Mutating a nanobody against bacterial sporulation initiation phosphotransferase F

Target sequence: MGNERKKILVVDDEVLIGITLRIVLSSEGAVEYAANGKEALEKIAGATYDVFIVDMNMPIMNGMEFYKEAVKTFSGIKERIIFFTGTCEESCLSFFREHKLRYLAKPSEPEYLKDSVREILEQNQTLIVNS

Starting nanobody: QVQLQESGGGLVQAGGSLRLSCAVSGSFSRIQNMGWYRQAPGKQREFVASININGNTNYRDSVKGRFTISRDNAKNTVYLQMNSLKPEDTAVYYCNALSFGRGPSGPIEDYWGQGTQVTVSS

The site on the target takes in a loop and helix from Gly86 to Arg97, a strand and its flanking loops from Lys100 to Pro107, and the helix carrying Tyr112. Numbering is sequential along each chain and follows no antibody scheme. All structures and binding effects here come from computation, and none has been measured.

1. The starting nanobody is the first baseline, and the first candidate adds Asn54→Glu and Asn58→Leu in CDR2. Both asparagines hydrogen-bond to target backbone, Asn54 at Lys106 and Pro107, Asn58 at Cys88. The candidate ranks far lower. It cannot be placed reliably on the target, perhaps because neither replacement side chain can donate a hydrogen bond.

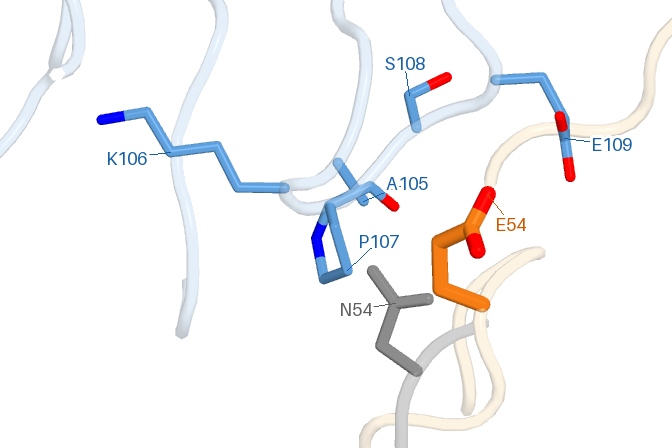
Asn54→Glu beside target Lys106 and Pro107, with the old side chain gray, the new one orange and target residues blue. These views use one predicted model apiece and draw its polar contacts as dashes; a bond that most other predictions lack is treated as absent in the text.

2. Asn58→Ser shortens the side chain that reaches target Cys88, while Pro107→Val replaces a CDR3 proline resting on target Arg102. Predicted affinity falls sharply. No convincing complex emerges; lost reach or a looser loop could be responsible.

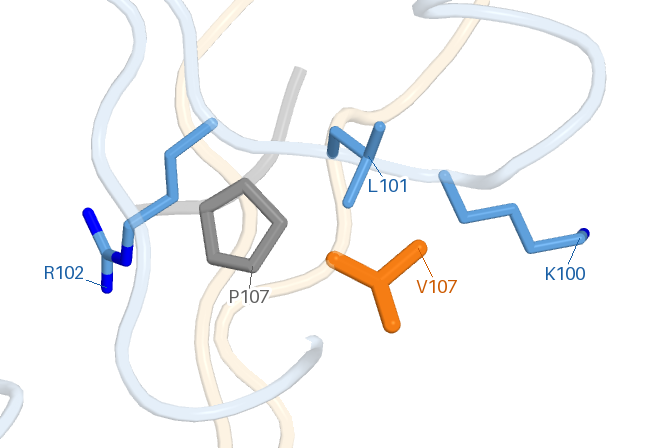
Binder Pro107→Val with target Lys100, Leu101 and Arg102.

3. Asn54→Asp comes with Asn56→Lys. Asn54 bonds to the target backbone, whereas Asn56 only grazes target Gly86 and Lys106. This pair comes out far behind in the prediction. With no dependable binding geometry, the two new charges cannot be judged separately.

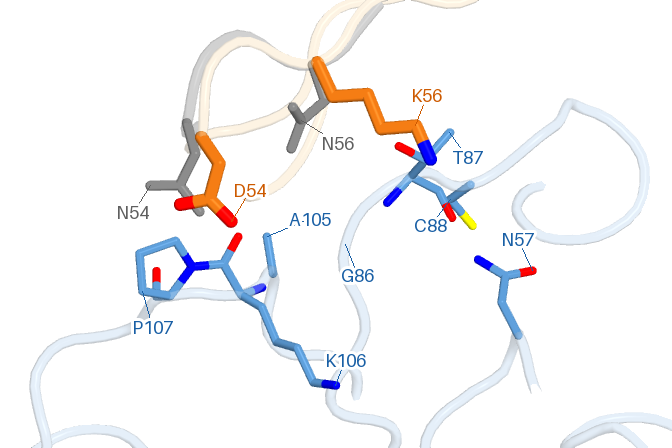
Asn54→Asp and Asn56→Lys laid onto the earlier design's pose, near target Gly86, Lys106 and Pro107.

4. Thr57→Tyr changes a CDR2 residue with no lasting target contact, and Phe100→Met changes a CDR3 residue lying against target Leu104. The candidate ranks higher and becomes the baseline. Met100 keeps the contact with Leu104, and Tyr57 brushes target Thr87. Flexible methionine may fit the surface more comfortably, but either mutation could account for the gain.

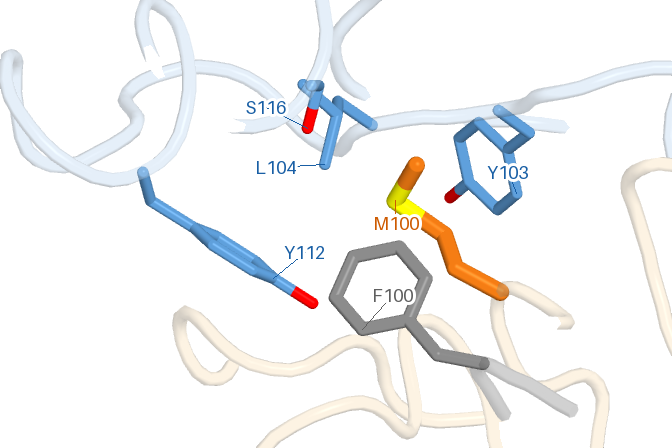
Phe100→Met with target Tyr103, Leu104 and Tyr112.

5. Ser29→Arg replaces a CDR1 serine that just reaches target Tyr112. The mutation is expected to enhance affinity and is carried forward. Arg29 forms a salt bridge with target Glu119, suggesting that a long, positive side chain suits this acidic helix. Binder Arg30 also gains contact with target Tyr112, and binder Asn58 with target Glu89.

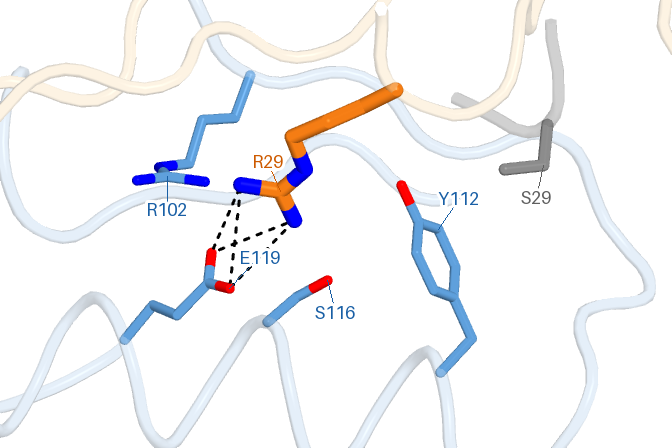
Ser29→Arg near target Tyr112 and Glu119, with the old binder laid onto the new pose.

6. Ile108→Phe alters a CDR3 residue that sits against target Phe96, Arg97, Leu101 and Arg102 and shares a backbone hydrogen bond with Leu101. Predicted affinity falls. The ring touches target Phe96, Arg97 and Lys100, but the backbone bond disappears, as does binder Pro107's contact with Lys100. The extra bulk probably displaces the loop.

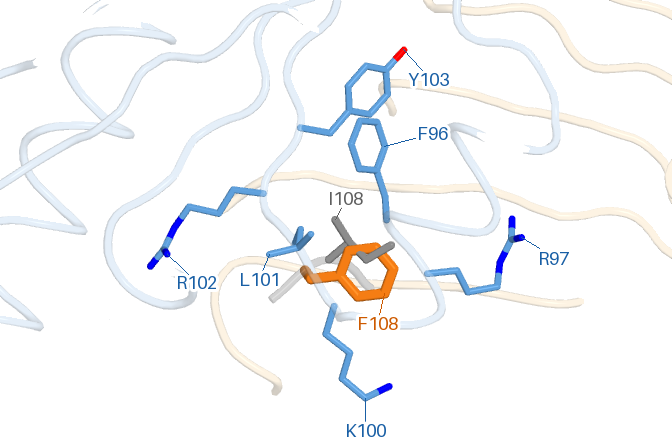
Ile108→Phe among target Phe96, Arg97, Lys100 and Leu101.

7. Next come Ile53→Asp and Asn58→Lys in CDR2. Ile53 skims target Ala105, while Asn58 bonds to target Cys88 and leans on Glu89. Together they are predicted to be severely damaging. The binding mode is uncertain, though every candidate so far that replaces Asn58 has fared badly, hinting that its amide matters.

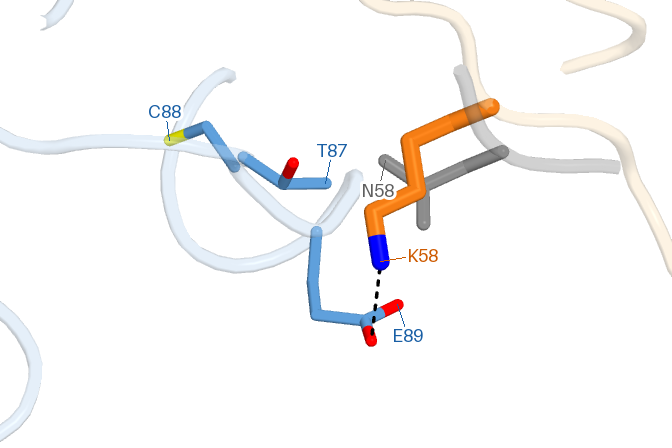
Asn58→Lys beside target Thr87, Cys88 and Glu89.

8. Asn54→Asp now appears alone, changing the amide that bonds to the backbone of target Lys106 and Pro107. It ranks far below the baseline. Asp54 still touches target Pro107 but makes neither hydrogen bond. Since the shape is nearly unchanged, the likely problem is that a carboxylate cannot donate to backbone carbonyls.

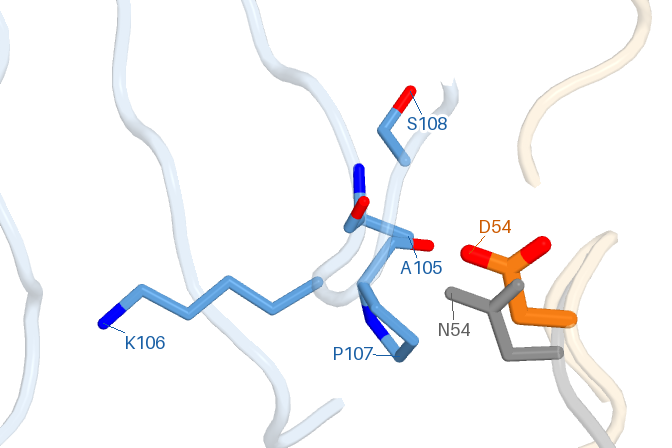
Asn54→Asp with target Ala105, Lys106 and Pro107.

9. Met100→Tyr and Pro104→Val both lie in CDR3. Met100 contacts target Arg102, Leu104 and Tyr112, and Pro104 meets target Gln123. The combination is expected to reduce affinity. Tyr100 trades that packing for a hydrogen bond to the backbone of target Tyr103. Val104 touches target Asp115 and Glu119, bonding to the latter through its own backbone. These additions may not repay the lost packing.

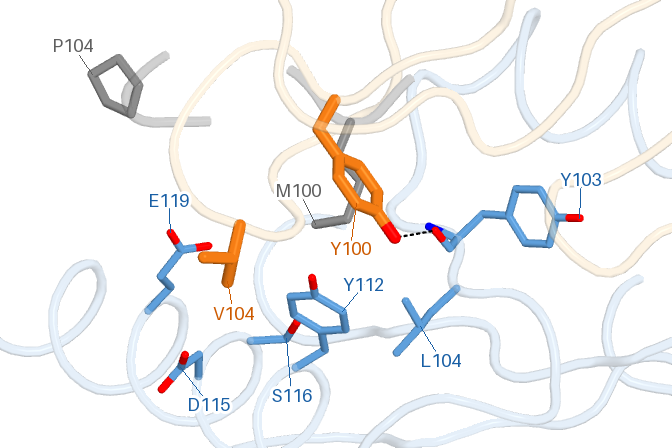
Met100→Tyr and Pro104→Val near target Tyr103, Leu104 and Glu119, with the old binder laid onto the new pose.

10. Arg30→Ser in CDR1 is paired with Leu98→Glu in CDR3. Arg30 forms a salt bridge with target Glu109 and rests on Tyr112; Leu98 covers target Leu93 and Arg97. Predicted affinity drops steeply. There is no trustworthy pose to inspect, but removing a charge pair and putting an acid against leucine could both be costly.

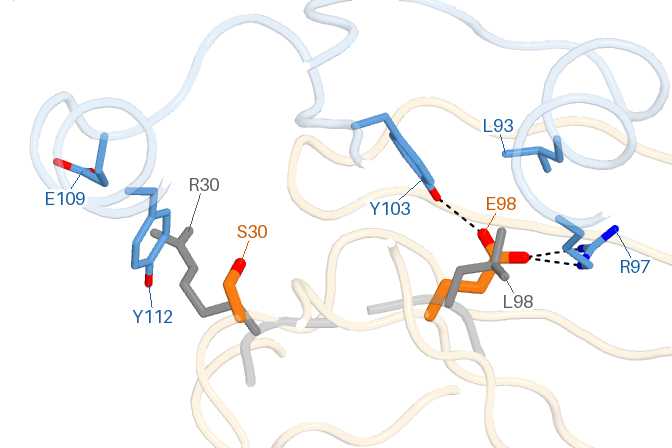
Arg30→Ser and Leu98→Glu with target Leu93, Arg97, Glu109 and Tyr112.

11. This candidate combines Gln32→Glu and Pro104→Ile. Gln32 in CDR1 lies along target Tyr103 and Leu104 and bonds to the backbone of Ala105, while Pro104 touches target Gln123. The pair is predicted to be tolerated, with no clear gain, so the baseline stays. Both replacements preserve those contacts, which probably explains the tie, and binder Arg30 adds a hydrogen bond to target Ser108.

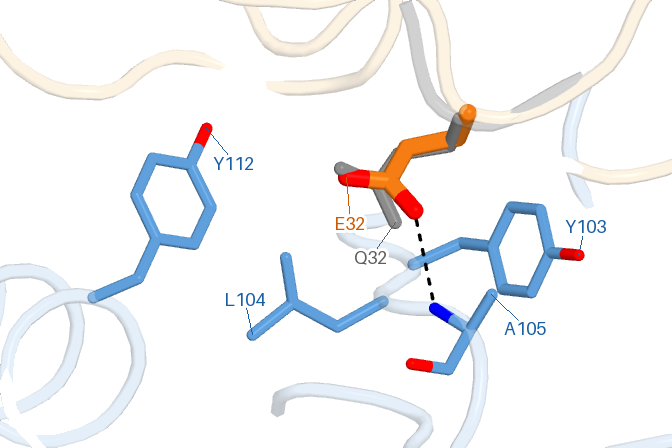
Gln32→Glu against target Tyr103, Leu104 and Ala105.

12. Asn56→Gly in CDR2 accompanies Gly106→Ser in CDR3. Asn56 has only glancing contact with target Gly86, Thr87 and Lys106, as does Gly106 with target Arg102. The candidate comes out far ahead in the prediction and becomes the baseline. Gly56 grazes target Thr87, Ser106 has no stable partner, and binder Arg29 gains a salt bridge to target Asp115. Contacts at the mutated positions do not explain so large a gain; altered loop conformation might.

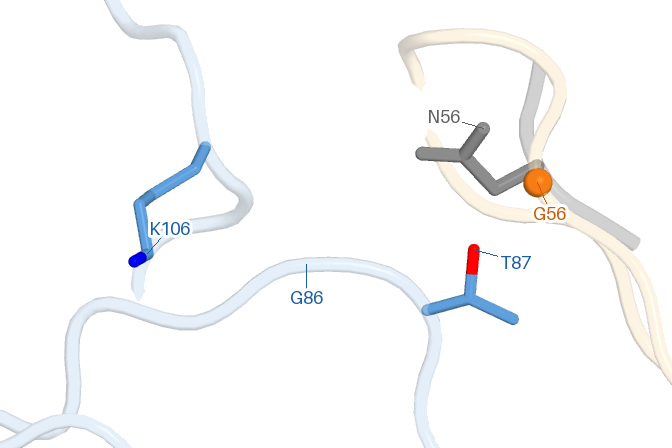
Asn56→Gly near target Gly86, Thr87 and Lys106.

13. Gln32→Tyr puts a ring where glutamine meets target Tyr103, Leu104 and Ala105. It is expected to reduce affinity greatly. No reliable complex is found. Given that glutamate is tolerated here, tyrosine may be too bulky to lie along the strand.

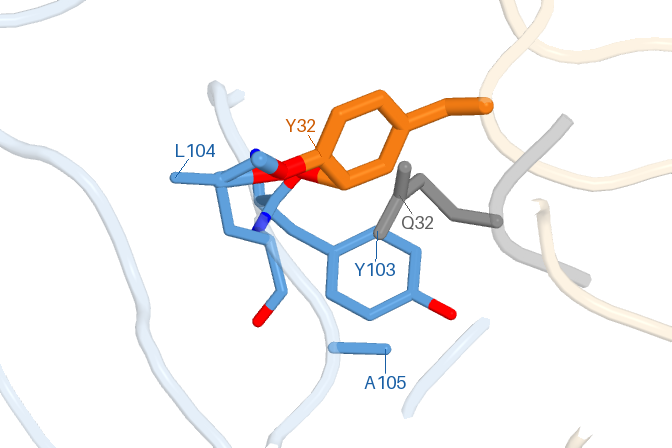
Gln32→Tyr with target Tyr103, Leu104 and Ala105.

14. Asn54→His revisits the residue bonded to the backbone of target Lys106 and Pro107. Predicted affinity is essentially unchanged, and the baseline keeps asparagine. His54 contacts target Ala105, Lys106 and Pro107 and retains the bond to Pro107. Unlike the acids, histidine can donate a hydrogen bond, which plausibly lets it substitute.

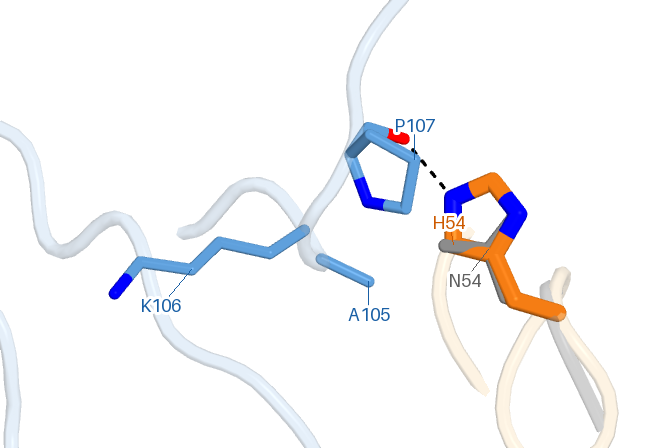
Asn54→His beside target Ala105, Lys106 and Pro107.

15. Asn33→Gln lengthens a CDR1 side chain that touches target Leu93. The candidate ranks lower. Gln33 keeps that contact and adds a hydrogen bond to target Tyr103, so the contacts leave the decline unexplained.

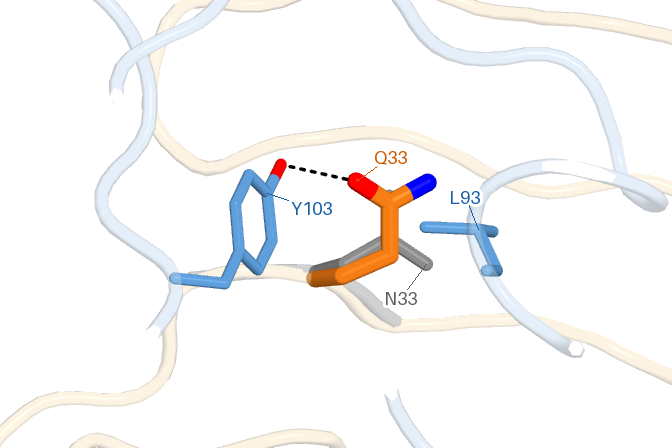
Asn33→Gln with target Leu93 and Tyr103.

The best design overall is candidate 12, carrying Ser29→Arg, Asn56→Gly, Thr57→Tyr, Phe100→Met and Gly106→Ser. It ranks far above the start, and its interface is predicted with confidence.

Final nanobody: QVQLQESGGGLVQAGGSLRLSCAVSGSFRRIQNMGWYRQAPGKQREFVASININGGYNYRDSVKGRFTISRDNAKNTVYLQMNSLKPEDTAVYYCNALSMGRGPSSPIEDYWGQGTQVTVSS

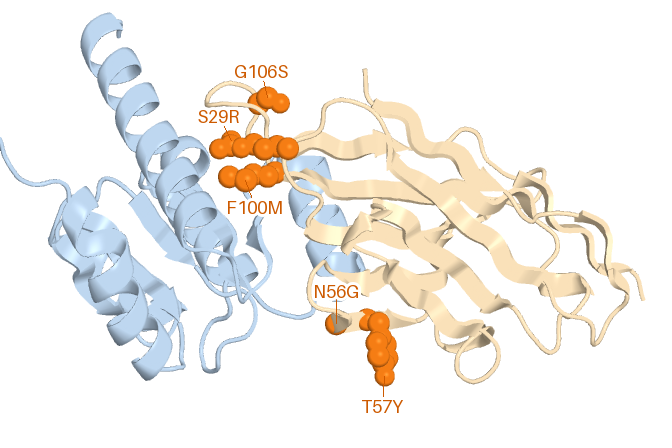
The final complex, with the target pale blue, the binder pale orange and side chains that differ from the start as orange spheres.

The predictions favor arginines at binder positions 29 and 30, facing target Asp115, Glu119 and Glu109. They also favor hydrogen bonds to target backbone, from a donor such as asparagine or histidine at 54, a slim glutamine or glutamate at 32, and probably asparagine at 58. Binder Leu98, Met100, Pro107 and Ile108 supply nonpolar packing. Binder Tyr37, Asn96 and Asp110 engage target Arg97, although no candidate tests them. Binder Gly56 with Ser106, and Tyr57 with Met100, are favored as pairs.

The single changes to avoid in the binder are aspartate at 54, tyrosine at 32, phenylalanine at 108 and glutamine at 33. Acids at 53 and 98 are suspect too, but that evidence comes only from paired mutations.